# Fitting a nanobody to an Hpt domain

The helical site on this Hpt domain-containing protein from Psychrobacter mixes leucine, methionine and alanine with acidic and amide side chains. A binder must cover the greasy surface without burying polar groups that have no partner. Ours is a nanobody, numbered sequentially along the chain, as is the target. All structures and binding effects here are model predictions, and experiments might show otherwise.

Target: MSQTHDQTLTDIVIDYEQFDEMRDLLEDDFQELVSTYIIDSRHRIGLLATAVTENDNVNGFEIAHAIKGASANLGAVQMLELSSKLQEASRANTINQYESTVKQMMAAMDTLEADIQKYLGLS

Starting nanobody: QVQLQESGGGSVQAGGSLTLSCAASGYTDSINVMGWFRQAPGKENEGVAAIILFADITTYADSVKGRFTISRDNAKDTVYLRMNSLKPEDTAIYYCASDFDILFRGNDEDYWGQGTQVTVSS

The predicted pose of the binder on its target:
């Protein structure tokens, strides 16, 4: 039994209005933003998994906050929703109950990367 | 938590230059974006410049492009705003901020400094 809370997740992977505004703003730099976001977010999800295992709500809050902010800027809606959930769990000192949410974040990153590659014509 | 401390504000005549500094402390390893907003008397808060720290990408409001430069010092967790060719309409309280929407639309997750006054007289 890996879930202790309702894990309802939006069907929306990318807010394409936000995503396209970022692409227009950053022009030639946009591809670097996307690739760096994916690498950094996967690293932070690993740190978040450790915080969940250790019930480290102080670090869990800050890691979730970082993922949430980066996701909002890119328009990564599933990542935003999942990181918000973990940030609130950290605020409540219950992050250790959200192991399944971290696993959902790992899967959401894979979906996001695939959807971005398809949208930009890279796969 | 993150704390932000601005410095470098002051008074200058039109055409002059100032450099603002913003030092970050606390849980700084997770900061994604730093930058500057300003609020002129009787006006809404507006974004000025931002730097995306994990990619070293900078953005600017149209009103300051070519005149202002945002940069950072990796060793000091410090971000700078070099403001050249200052105009009276640049007069405002300048706020350092982190983890805001780089389209300069605020959100619940951002951190803010206390502000520093910049006054440009004609």
């Amino acid at each position: 039994m890996s879930q202790t809370h309702d894990q309802t997740l939006t069907d929306i992977v990318i807010d394409y209005e936000q995503f396209d505004e970022m692409r227009d703003l950053l022009e030639d730099d946009f591809q670097e933003l996307v690739s760096t976001y994916i690498i950094d977010s996967r690293h932070r999800i690993g740190l978040l998994a450790t915080a969940v295992t250790e019930n480290d709500n102080v670090n869990g809050f800050e890691i979730a906050h970082a993922i949430k902010g980066a996701s909002a800027n890119l328009g990564a809606v599933q990542m935003l929703e999942l990181s918000s959930k973990l940030q609130e769990a950290s605020r409540a000192n219950t992050i250790n109950q959200y192991e399944s949410t971290v696993k959902q974040m790992m899967a959401a990153m894979d979906t996001l990367e695939a959807d971005i590659q398809k949208y930009l014509g890279l796969s | 938590q993150v704390q932000l401390q601005e410095s470098g504000g002051g008074s200058v005549q039109a055409g002059g230059s100032l450099t603002l500094s913003c030092a970050a402390s606390g849980y700084t390893d997770s900061i994604n974006v730093m930058g500057w907003f300003r609020q002129a008397p009787g006006k809404e808060n507006e974004g000025v410049a931002a730097i995306i720290l994990f990619a070293d990408i900078t953005t600017y409001a149209d009103s300051v492009k070519g005149r202002f430069t945002i940069s950072r010092d990796n060793a000091k967790d410090t971000v700078y705003l070099r403001m050249n060719s200052l105009k009276p309409e640049d007069t405002a309280i300048y706020y350092c901020a982190s983890d805001f929407d780089i389209l300069f639309r605020g959100n619940d997750e951002d951190y803010w400094g206390q502000g520093t006054q910049v006054t440009v007289s004609s």

Each variant is built on and compared with the current lead, initially the starting nanobody. Changes are always in the binder.

## 1. Positions 29, 55 and 102

Aspartate 29 goes to glutamine, alanine 55 to arginine and isoleucine 102 to tryptophan. Asp29 grazes target Arg44, Ala55 grazes Glu32 and Thr36, and Ile102 meets Met22, Leu25 and Asn73.

The result is a predicted loss. Arg55 forms a salt bridge with target Glu32 and Trp102 reaches Glu21, but the binder's Ile52 and Ile57 lose contacts. The added bulk may displace their loop, CDR2.

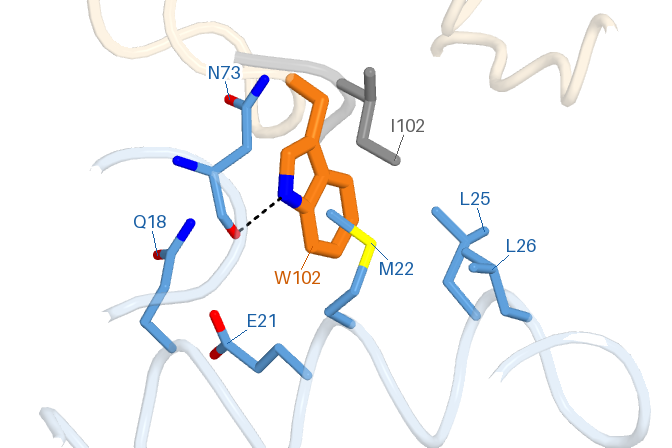
Isoleucine 102 to tryptophan near target Met22, Leu25 and Asn73, with the old side chain gray, the new orange and the target blue. These views use one predicted model apiece and draw its polar contacts as dashes; the description keeps to bonds found in a majority of the models.

## 2. Positions 101, 102 and 103

In CDR3, aspartate 101 goes to phenylalanine, isoleucine 102 to aspartate and leucine 103 to asparagine. Asp101 brushes target Gln18 and Asn73, while the other two cover Glu21, Met22 and Leu25.

This is predicted to be damaging, and no reliable pose emerges. Stripping both nonpolar side chains while placing a negative charge near target Glu21 is a plausible cause.

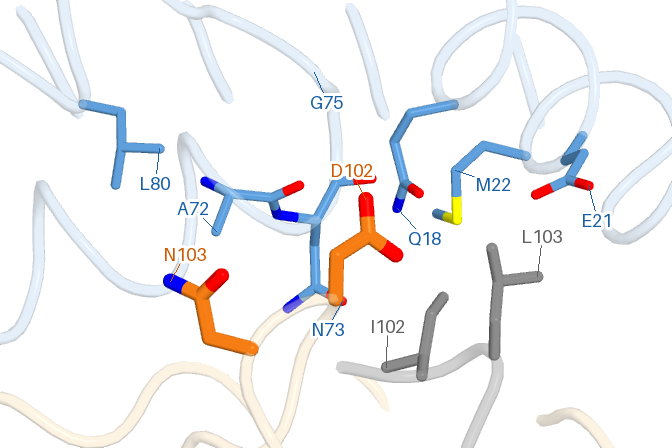
Isoleucine 102 to aspartate and leucine 103 to asparagine, laid onto the earlier pose near target Glu21 and Met22.

## 3. Positions 54, 59 and 102

We change phenylalanine 54 to tyrosine, threonine 59 to glycine and isoleucine 102 to leucine. Phe54 lies against target Leu33, Thr36, Tyr37 and Asp40; the other two both touch Leu25.

The set is predicted to be tolerated, and the lead stays. Tyr54 drops target Asp40, and neither Gly59 nor Leu102 holds Leu25. Either these contacts matter little or opposing effects cancel.

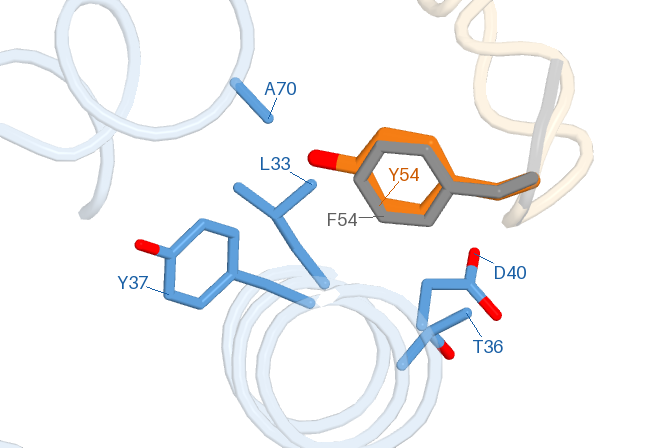
Phenylalanine 54 to tyrosine beside target Leu33, Thr36, Tyr37 and Asp40.

## 4. Position 103

The only change is leucine 103 to proline, where the leucine rests on target Glu21 and Leu25.

This brings a predicted gain and becomes the current lead. Pro103 keeps only target Leu25, and some contacts elsewhere lapse, so added contact is not the explanation. Proline restricts the backbone and may hold CDR3 in a suitable shape.

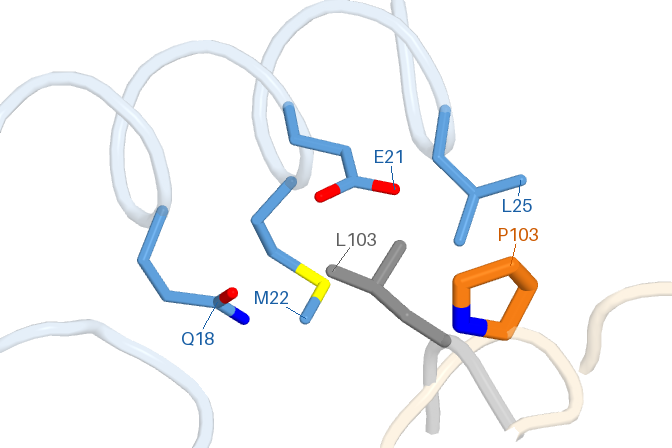
Leucine 103 to proline near target Glu21 and Leu25.

## 5. Positions 31, 54 and 101

Isoleucine 31 goes to phenylalanine, phenylalanine 54 to tyrosine and aspartate 101 to isoleucine. Ile31 has no stable partner, Phe54 now touches target Leu33, Thr36, Tyr37 and Ala70, and Asp101 skims Asn73.

The combination is expected to help, and all three changes carry forward. Tyr54 adds target Asp40, Ile101 settles on Ala72, and Phe31 stays unengaged. Trading a charge for hydrocarbon beside an alanine makes chemical sense, but this variant cannot apportion credit.

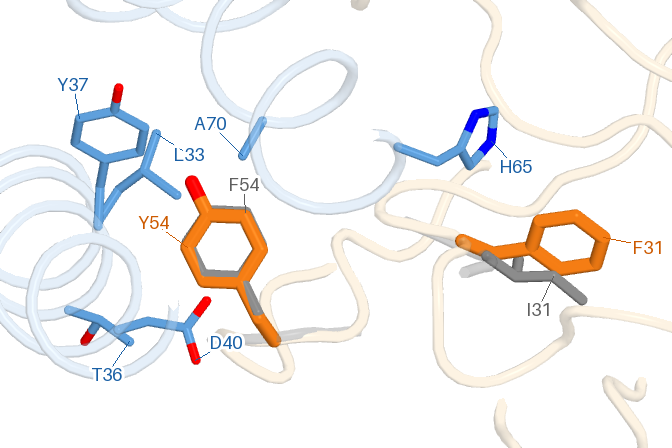
Phenylalanine 54 to tyrosine and isoleucine 31 to phenylalanine, with target Leu33, Tyr37, Asp40 and His65.

## 6. Position 54

We change just tyrosine 54 to phenylalanine, removing the hydroxyl from a ring that spans target Leu33, Thr36, Tyr37, Asp40 and Ala70.

A predicted loss follows. Phe54 no longer reaches target Asp40 or Ala70. The hydroxyl therefore matters in this lead, perhaps by suiting the patch's polar edge, although variant 3 shows that tyrosine guarantees no gain.

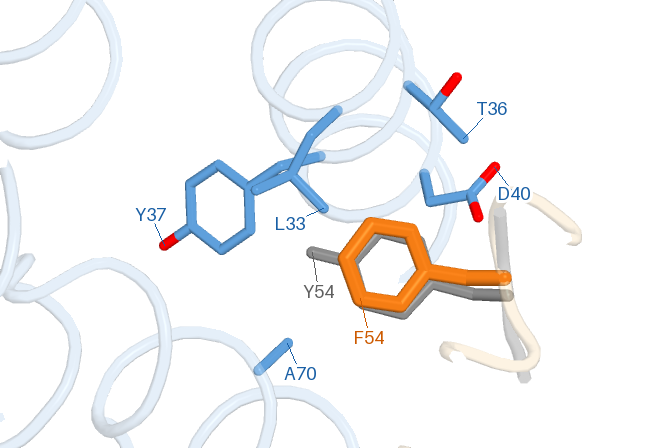
Tyrosine 54 to phenylalanine among target Leu33, Tyr37, Asp40 and Ala70.

## 7. Positions 100 and 101

Phenylalanine 100 goes to tryptophan and isoleucine 101 to valine. Phe100 hydrogen-bonds through its backbone to target Asn73, and Ile101 sits on Ala72.

The pair is expected to hurt. Trp100 finds no lasting contact, while Val101 takes over the backbone bond but leaves target Ala72. The shorter side chain may cover that spot poorly, or the larger ring may disturb the loop.

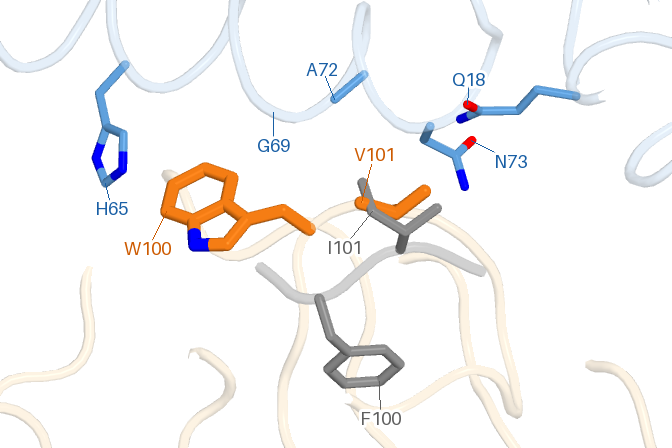
Isoleucine 101 to valine and phenylalanine 100 to tryptophan near target Ala72 and Asn73.

## 8. Positions 30, 54 and 109

Here serine 30 goes to leucine, tyrosine 54 to arginine and glutamate 109 to asparagine. Ser30 touches target Glu62, His65 and Ala66, Tyr54 fills its patch around Tyr37, and Glu109 pairs with Lys68.

The changes are predicted to be damaging. Arg54 forms a salt bridge with target Asp40 but abandons Leu33, Tyr37 and Ala70. Leu30 makes only glancing contact, and Asn109 exchanges target Lys68 for His65 and Gln87. A charge pair may be poor compensation for aromatic packing.

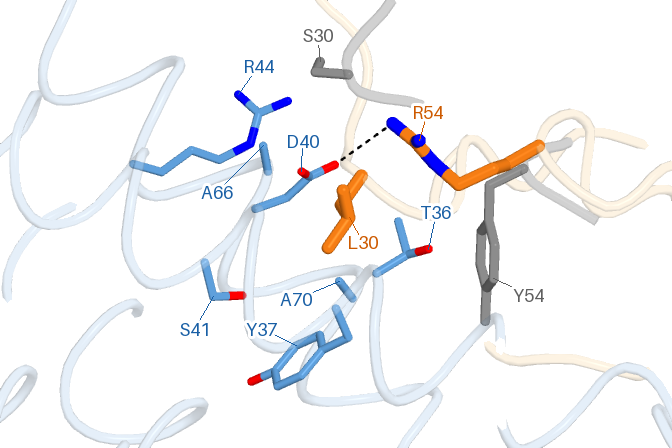
Tyrosine 54 to arginine and serine 30 to leucine near target Asp40 and Arg44, with the old binder laid onto the new pose.

## 9. Positions 30, 31 and 103

We change serine 30 to alanine, phenylalanine 31 to tyrosine and proline 103 to leucine. Ser30 sits by target His65, Phe31 is unengaged, and Pro103 now touches Glu21 and Leu25.

The predicted loss is large. Ala30 and Tyr31 hold nothing steadily. Leu103 touches target Met22 and Leu25, but the binder's Phe100 and Ile102 lose backbone hydrogen bonds. This fits a shaping role for proline, though losing the serine may contribute.

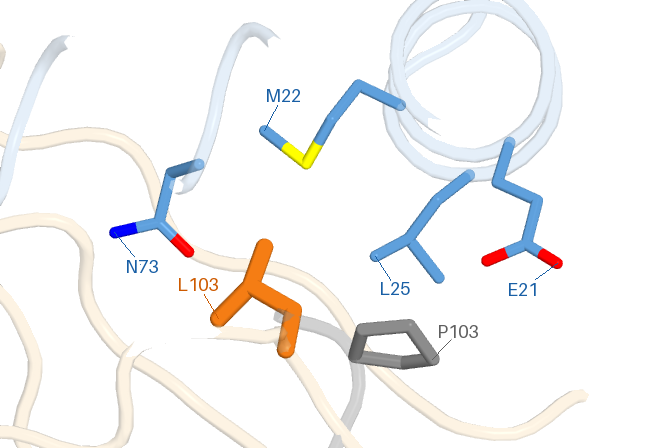
Proline 103 to leucine beside target Glu21, Met22 and Leu25.

## 10. Positions 27, 30 and 54

Tyrosine 27 goes to phenylalanine, serine 30 to isoleucine and tyrosine 54 to phenylalanine. The first two touch target Glu62, and Tyr54 reaches from Leu33 to Ala70.

Removing these hydroxyls is expected to hurt. The pose shifts: Phe27 disengages, while Ile30 and Phe31 move onto target Tyr37 and Ala70, which Phe54 vacates. CDR1 may have become greasy enough to compete for that patch.

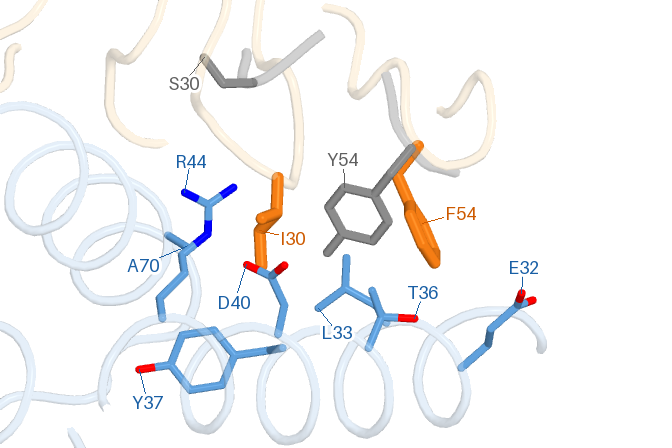
Tyrosine 54 to phenylalanine and serine 30 to isoleucine near target Leu33 and Tyr37, with the old binder laid onto the new pose.

## 11. Positions 30 and 103

Serine 30 goes to phenylalanine and proline 103 to glutamine. Ser30 contacts target Glu62, His65 and Ala66, and Pro103 contacts Glu21 and Leu25.

The outcome is a predicted loss. Phe30 swaps target His65 for Ile63, and Gln103 leaves its former partners to hydrogen-bond with Gln18. That bond may not repay the lost rigidity, but neither change is isolated.

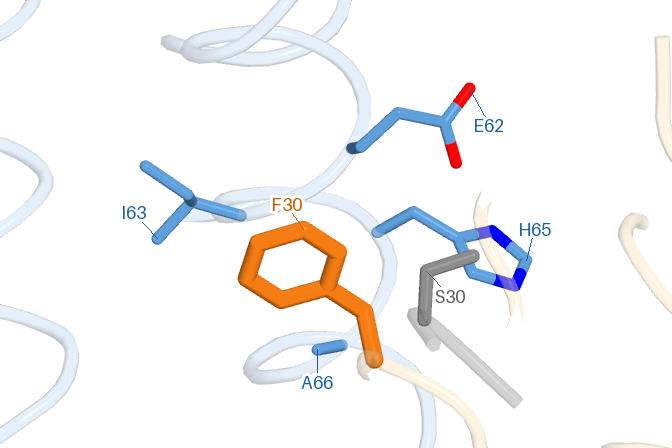
Serine 30 to phenylalanine among target Glu62, Ile63, His65 and Ala66.

## 12. Positions 27, 105 and 111

We change tyrosine 27 to asparagine, arginine 105 to proline and tyrosine 111 to phenylalanine. Tyr27 leans on target Glu62, Arg105 bonds to Gln18 and Glu21, and Tyr111 brushes His65.

All this is predicted to be tolerated, leaving the lead in place. Asn27 hydrogen-bonds to target Glu62, while Pro105 and Phe111 have no steady partners. The arginine's salt bridge seems dispensable, possibly because water competes for it.

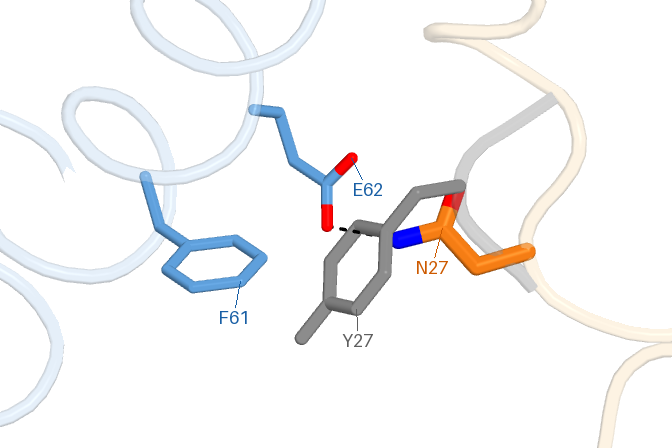
Tyrosine 27 to asparagine beside target Phe61 and Glu62.

## 13. Positions 54, 101 and 109

Tyrosine 54 goes to phenylalanine, isoleucine 101 to aspartate and glutamate 109 to tyrosine. Their target partners include Asp40, Ala72 and Lys68, respectively.

The variant is predicted to be damaging. Each of those contacts disappears, although Asp101 makes a backbone bond to target Asn73. Variant 6 suggests that the missing hydroxyl accounts for at least part of the loss.

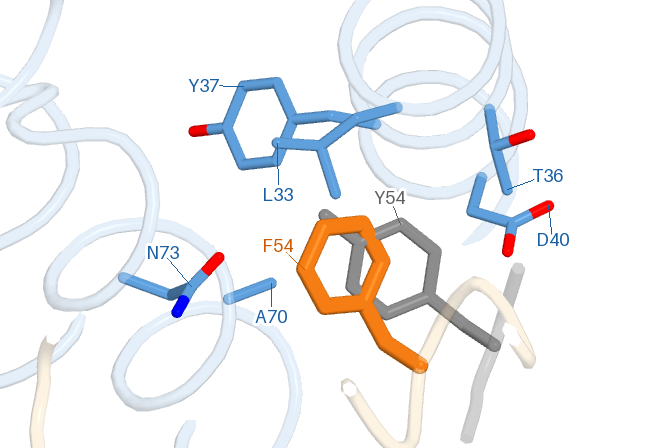
Tyrosine 54 to phenylalanine with target Leu33, Tyr37, Asp40 and Ala70.

## 14. Positions 27, 32 and 57

Tyrosine 27 goes to arginine, asparagine 32 to glutamine and isoleucine 57 to valine. Tyr27 touches target Glu62, Asn32 lies on Gly69 and Ala70 and bonds to Asn73, and Ile57 covers Leu26, Asp29 and Leu33.

These changes are expected to hurt. Arg27 adds a hydrogen bond to target Asn59, but Gln32 loses Asn73 and Val57 loses Leu33. The longer amide may fit badly, or the shorter valine may leave a gap.

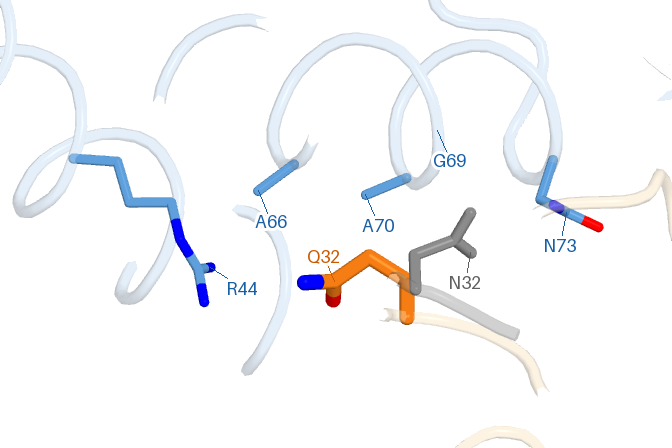
Asparagine 32 to glutamine near target Ala66, Gly69, Ala70 and Asn73.

## 15. Positions 29, 100 and 102

We change aspartate 29 to phenylalanine, phenylalanine 100 to leucine and isoleucine 102 to threonine. Asp29 grazes target Arg44, Phe100's backbone bonds to Asn73, and Ile102 touches Met22, with backbone bonds to Gln18 and Asn73.

The set is predicted to be advantageous and becomes the current lead. Phe29 and Leu100 lack steady contacts, Thr102 hydrogen-bonds to target Gln18, and the binder's Tyr54 now bonds to Asn73. Smaller CDR3 side chains may let the loops reseat, though individual contributions are unresolved.

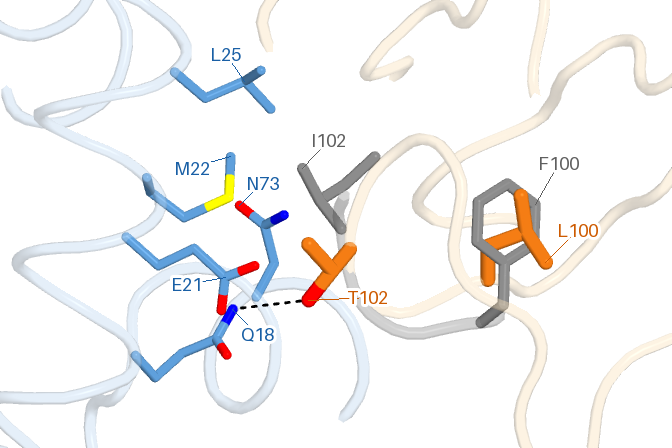
Isoleucine 102 to threonine and phenylalanine 100 to leucine near target Gln18, Met22 and Asn73.

## 16. Positions 28 and 32

Threonine 28 goes to tyrosine and asparagine 32 to threonine. Thr28 hydrogen-bonds to target Glu62, and Asn32 now rests on Gly69 and bonds to its backbone.

The pair yields a predicted gain and is kept. Both bonds vanish: Tyr28 only skims target Glu62, and Thr32 simply lies on Gly69. Elsewhere, the binder's Ser30 gains a backbone bond to target His65, and Thr59 meets Leu25. A compact residue opposite glycine may allow a closer approach.

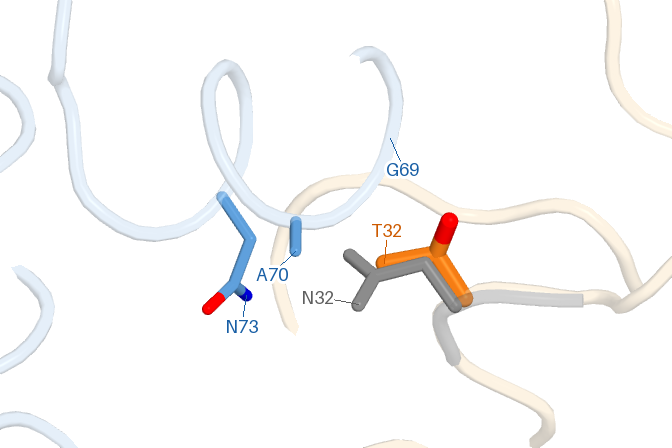
Asparagine 32 to threonine beside target Gly69, Ala70 and Asn73.

## What the predictions favor

The best design combines the changes from variants 4, 5, 15 and 16. It is predicted to bind far better than the start, with a confidently modelled interface.

Final nanobody: QVQLQESGGGSVQAGGSLTLSCAASGYYFSFTVMGWFRQAPGKENEGVAAIILYADITTYADSVKGRFTISRDNAKDTVYLRMNSLKPEDTAIYYCASDLITPFRGNDEDYWGQGTQVTVSS

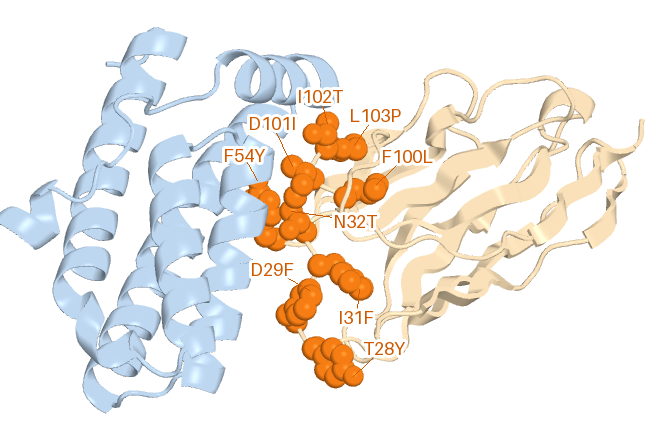
The final complex, with the target pale blue, the binder pale orange and side chains that differ from the start as orange spheres.

The predictions favor nonpolar cover for the target's Leu25, Leu26 and Leu33, supplied by the binder's Ile52, Ala55, Ile57, Thr59 and Phe104. The firmest preferences, each tested alone, are binder Tyr54, which spans target Leu33, Tyr37 and Ala70 and bonds to Asn73, and binder Pro103, which sits over Met22 and Leu25.

Evidence from grouped changes also favors isoleucine at binder position 101 against target Ala72, and small polar residues at 30, 32 and 102, facing His65, Gly69 and Gln18. The predictions argue against replacing Tyr54 or Pro103, making position 30 hydrophobic, putting aspartate at 102, or trading nonpolar packing for a salt bridge.